Mutating a helical minibinder against RsfS

RsfS is a bacterial ribosomal silencing factor that keeps the two ribosomal subunits from joining. The site addressed here was a largely nonpolar face of its beta sheet, bordered by loops and short helices and rimmed with charged side chains.

Target sequence: MGRPVYNPGRNLPGSARPQRTTARGVGELEPVAYARKAVAVASDKQASDILLLDIRKVGTFADFFVIMTAETQRHMESLSHDLVDVLTTSGASLHHQEGTAAGGWLLLDFGDVIVHLFAPGAREYYQLEGRWSKAKQVVRIQ

Starting binder sequence: ENERLFRRFRRFAAGLGRPLSRMEKTLFFFLFSQYVEQNGVTDSDVDEDDDLYEVLEELYREMLRRMAERAR

The 72-residue binder laid its second helix across this face, with its first and third helices at the margins. All structures and all gains or losses in binding were computed, and none was checked by experiment. Each step mutated the incumbent, the best design up to that point, and was compared with it.

The first step was R10D/R22T. Binder R10 had hydrogen-bonded to the backbone of target G59, while R22 lay against target F61, H96, E98 and L107 and formed a salt bridge with D109. Predicted affinity was higher, and this became the incumbent. D10 only grazed target T60, but T22 kept the backbone hydrogen bond to E98, added side-chain bonds to H96, E98 and D109, and reached I114. A compact hydroxyl side chain may suit this partly polar spot, though the two mutations were never separated.

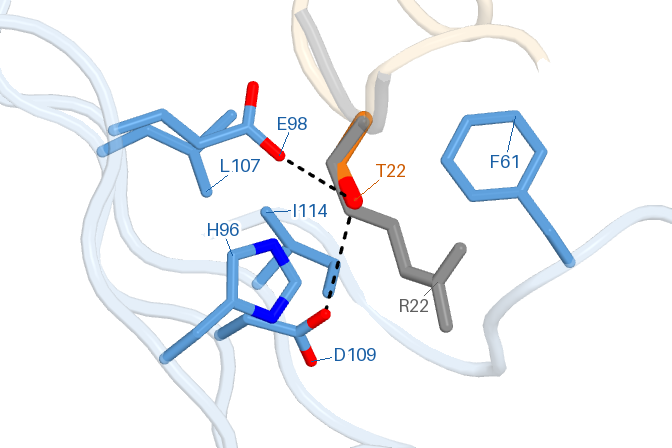
R22T among target F61, H96, E98, L107, D109 and I114, with the old side chain gray, the new one orange and target residues blue. These views use one predicted model apiece and draw its polar contacts as dashes; some don't hold up in repeat predictions, and the text doesn't count them.

Next came M23I. The binder's methionine rested on target E98, G99, W105 and L107, and its backbone hydrogen-bonded to E98. The change was predicted to be neutral and was not kept. Isoleucine preserved all of this except the G99 contact, suggesting that another sizeable hydrophobe could serve.

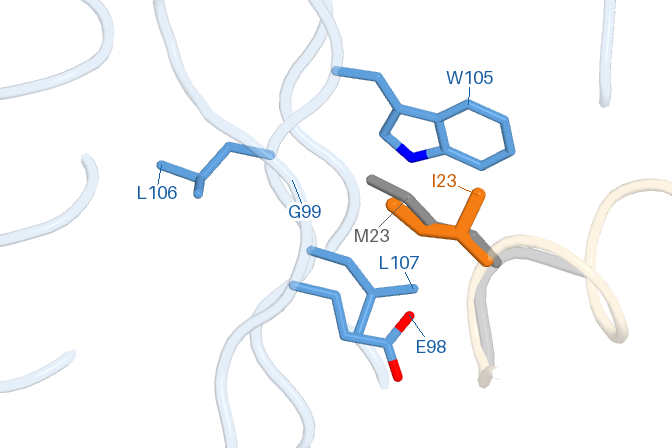
M23I with target E98, G99, W105, L106 and L107.

M23P put proline at the same spot beside target E98 and W105. It ranked far lower, and no reliable binding mode emerged. Proline lacks an amide hydrogen, so it probably could not make the backbone bond to E98.

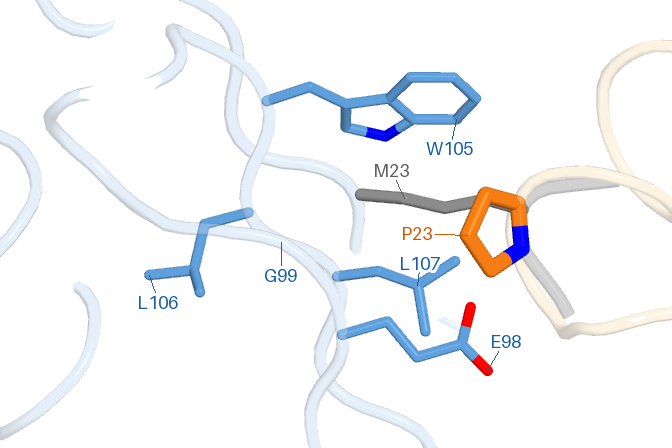
M23P laid onto the earlier pose, near target E98, W105 and L107.

M23A trimmed the side chain that spanned target G99, W105 and L107 to a methyl group. This variant underperformed in silico. Alanine held the backbone bond but packed only against W105, so nonpolar bulk seemed to matter as well.

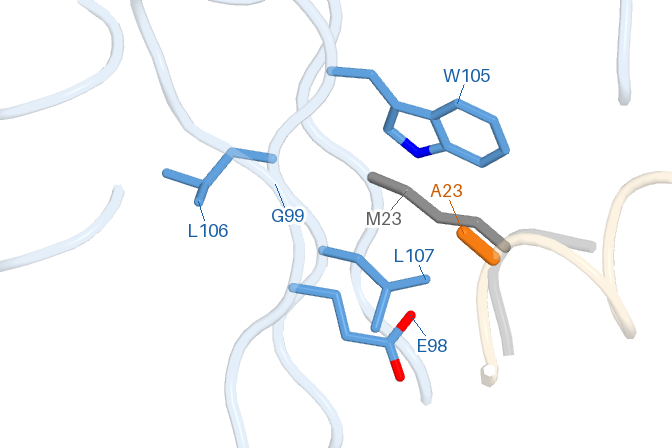
M23A beside target E98, G99, W105 and L107.

In E37Q/E69P, the binder's glutamates had respectively hydrogen-bonded to target S133 and brushed Y125. The ranking was essentially unchanged, and the incumbent stayed. Q37 merely skimmed target R131 and W132, and P69 made no lasting contact. These peripheral interactions apparently contributed little.

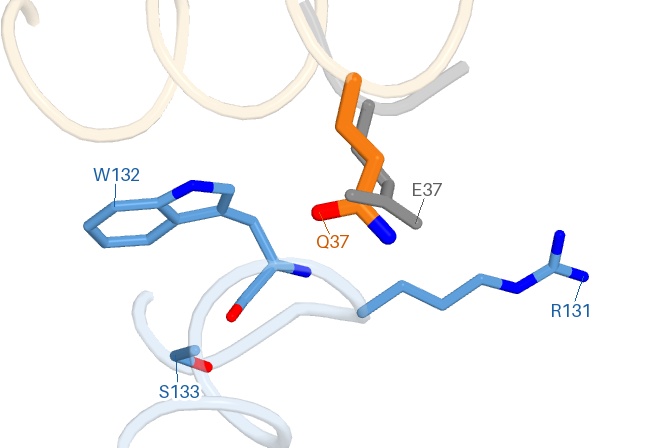
E37Q near target R131, W132 and S133.

L27R/F29L altered the middle of the second helix, where L27 touched target Y126 and F29 nestled among target I55, V58, F61, F65 and W132. The pair was predicted to bind much more weakly. The binder shifted, with R27 against W105 and Y126, and L29 retaining only F61 and W132. Leucine may have underfilled the phenylalanine's pocket, but the new charge among aromatic rings could also have been responsible.

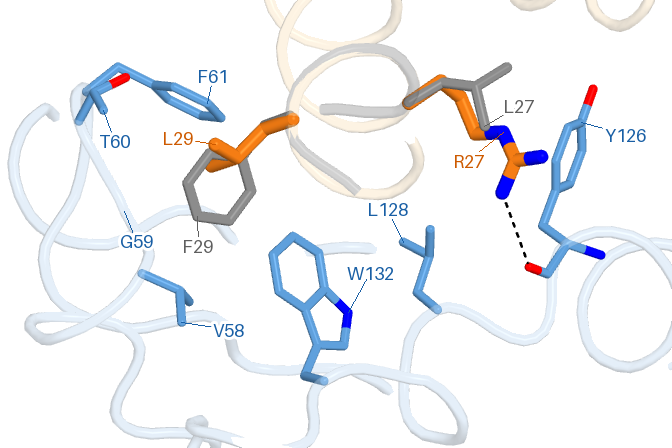
L27R/F29L with the old binder laid onto the new pose, showing target V58, F61, Y126 and W132.

F6N/M67L changed the flanking helices, where F6 leaned on target V58 and M67 lightly touched target W105 and Y126. Predicted affinity held about level, and neither mutation was adopted. N6 largely let go of V58, while L67 settled more firmly on both rings. The effects may have cancelled, or both may have been small.

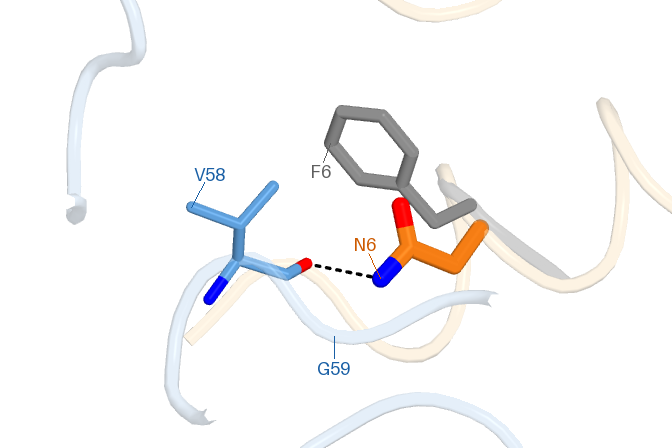
F6N by target V58 and G59, with the old binder laid onto the new pose.

N2K replaced a binder residue with no persistent target contact. It ranked alongside the incumbent, which was retained. The lysine reached target G59 and T60, but extra contact from a presumably mobile terminus brought no evident benefit.

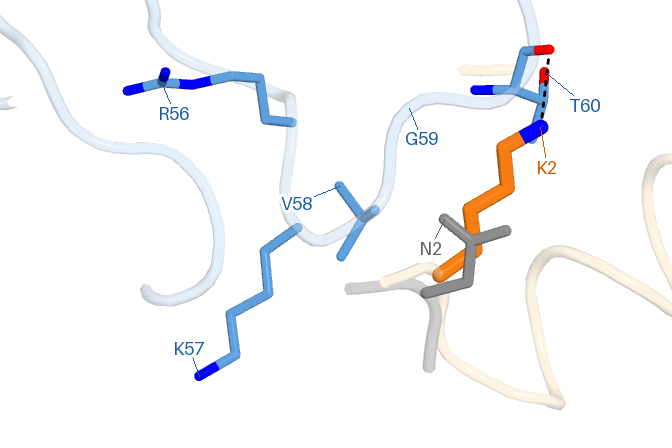
N2K next to the target segment from R56 to T60.

R70G removed a third-helix side chain that lay on target A122, Y125 and Y126. The variant outperformed the incumbent in silico and replaced it. Glycine scarcely met the tyrosines, while binder M67 now packed against target W105. Losing the arginine may have let the helix settle, although the contacts did not clearly explain the gain.

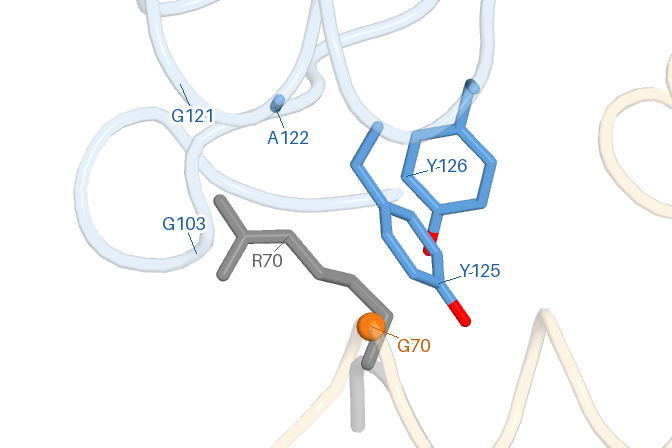
R70G near target A122, Y125 and Y126.

M23L/F29R followed, with M23 still in its patch by target W105 and F29 against target V58, F65 and W132. Predicted affinity was far lower. L23 made the same contacts isoleucine had, while R29 lost F65 and hydrogen-bonded to the V58 backbone. Given the tolerance for isoleucine, a charge in the nonpolar pocket at 29 was the likelier cause, but neither mutation was tested alone.

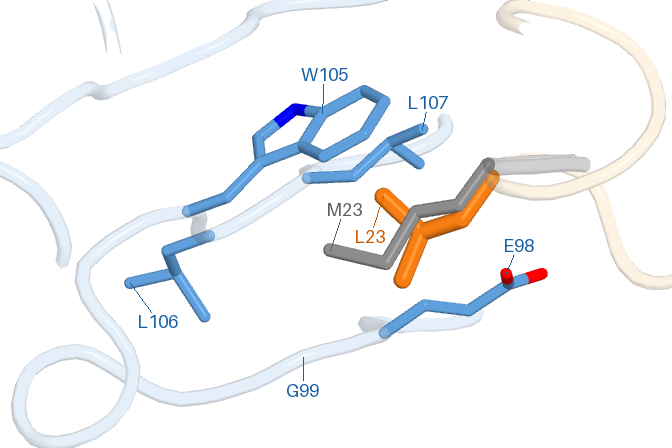
M23L with target E98, G99, W105 and L107.

F30H exchanged a binder ring that packed against target L53, F65 and L128. It was predicted to be deleterious. Histidine kept L128 and touched R131 but lost L53 and F65, and neighboring F29 also came away from F65. The smaller, more polar ring was probably a poorer match for this hydrophobic cluster.

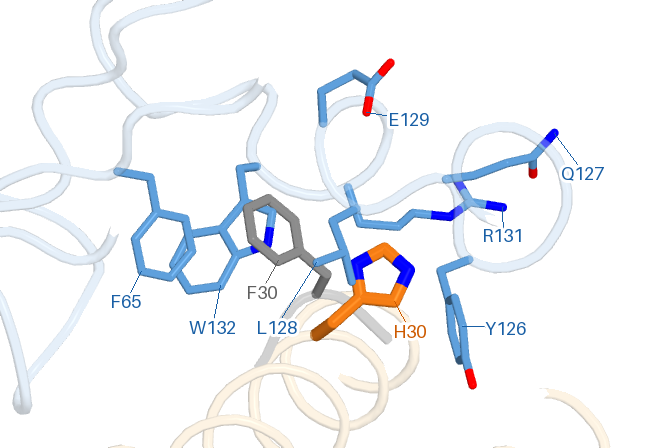
H30 replacing F30 among target F65, L128, R131 and W132.

M23E returned to the methionine lying between target E98 and W105. The design ranked much lower and could not be placed on the target with confidence. A carboxylate there would likely be stripped of water by the nonpolar patch and repelled by E98.

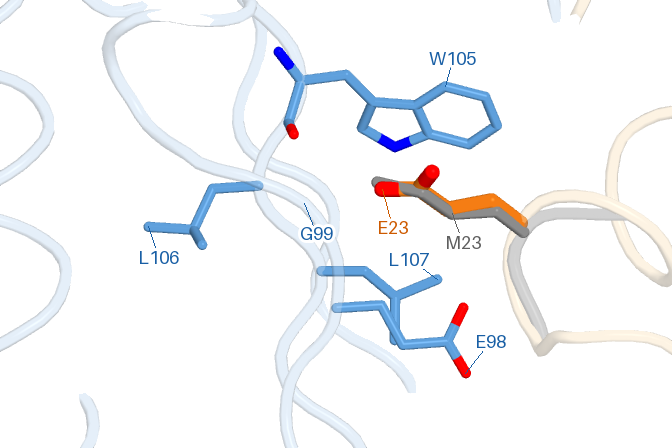
M23E laid onto the earlier pose, beside target E98, W105 and L107.

M23D offered a shorter acid in place of the same methionine contacts. It too underperformed badly in silico, again with no dependable pose. That both lengths fared so poorly, worse than alanine had, pointed to the charge itself.

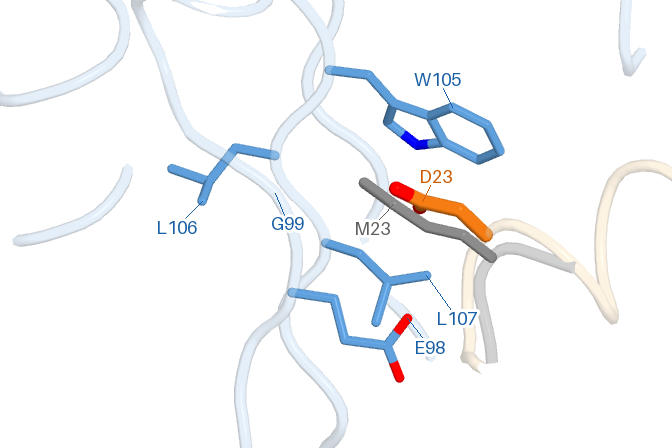
M23D laid onto the earlier pose, with target E98, G99 and W105.

In T26N/E69S, binder T26 had fitted against target F65, H116 and L128, while E69 just reached target Y125. The combination was predicted to be strongly deleterious. N26 gained a hydrogen bond to H116 and contact with F61 but lost L128, and binder T22 slipped off F61 and I114. S69 remained marginal. Since an earlier variant had tolerated proline at 69, the polar amide at 26 was the more plausible cause.

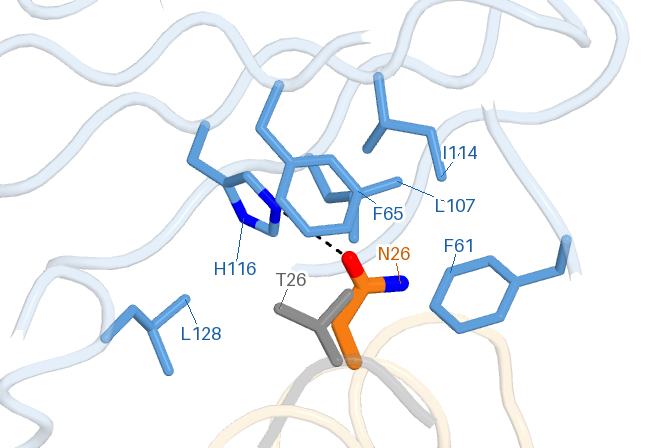
T26N among target F61, F65, H116 and L128.

K25E reversed the charge of a binder lysine that lay along target F61. Predicted affinity fell. The glutamate formed a salt bridge with the target's R10, but the pose moved, breaking binder F6, T22 and F29 away from target V58, I114 and F65, respectively. The ion pair seemingly did not repay the lost packing.

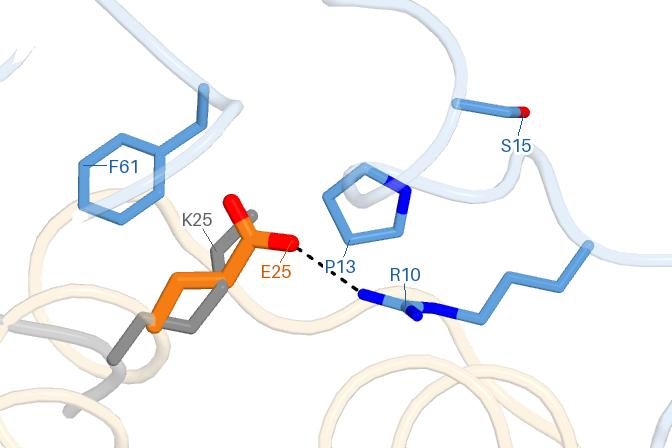
K25E with target R10, P13, S15 and F61.

R66I changed a third-helix residue that packed on target Y125 and hydrogen-bonded to it through the backbone. The variant was predicted to bind more tightly and became the incumbent. Isoleucine kept both interactions and added Y126, while binder L31 and Q34 met target R131 and E37 met K134. A compact hydrophobe probably suited the tyrosine pair better than a flexible, charged chain.

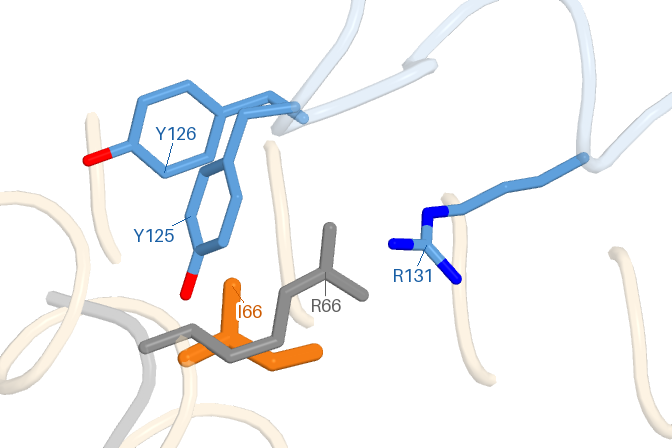
R66I against target Y125 and Y126, with R131 also drawn.

The best design overall carried R10D/R22T/R66I/R70G. It ranked far higher than the start, and its interface was predicted with confidence.

Final binder sequence: ENERLFRRFDRFAAGLGRPLSTMEKTLFFFLFSQYVEQNGVTDSDVDEDDDLYEVLEELYREMLRIMAEGAR

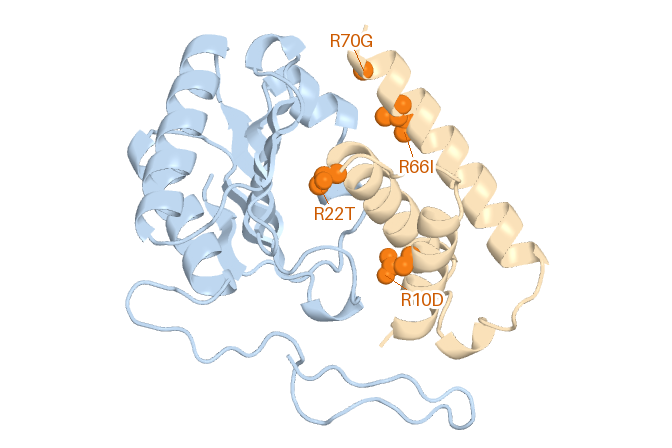
The final complex, with the target pale blue, the binder pale orange and the side chains that differ from the start as orange spheres.

Taken together, the predictions favored an interface carried by the binder's second helix. Position 23 needed a sizeable hydrophobe, methionine or isoleucine, over target W105 and L107, with its backbone free to bond to E98. Phenylalanine was preferred at 30, against target L53, F65 and L128, and lysine over glutamate at 25, beside F61. Paired mutations suggested, less firmly, threonine at 22 by target E98, threonine at 26 by H116 and L128, and phenylalanine at 29 between V58, F65 and W132. Near target Y125 and Y126, the models favored isoleucine at binder 66 and glycine at 70 over arginines. They disfavored acids, proline or alanine at 23, polar replacements in the nonpolar center, and new hydrogen bonds or salt bridges gained at the expense of packing.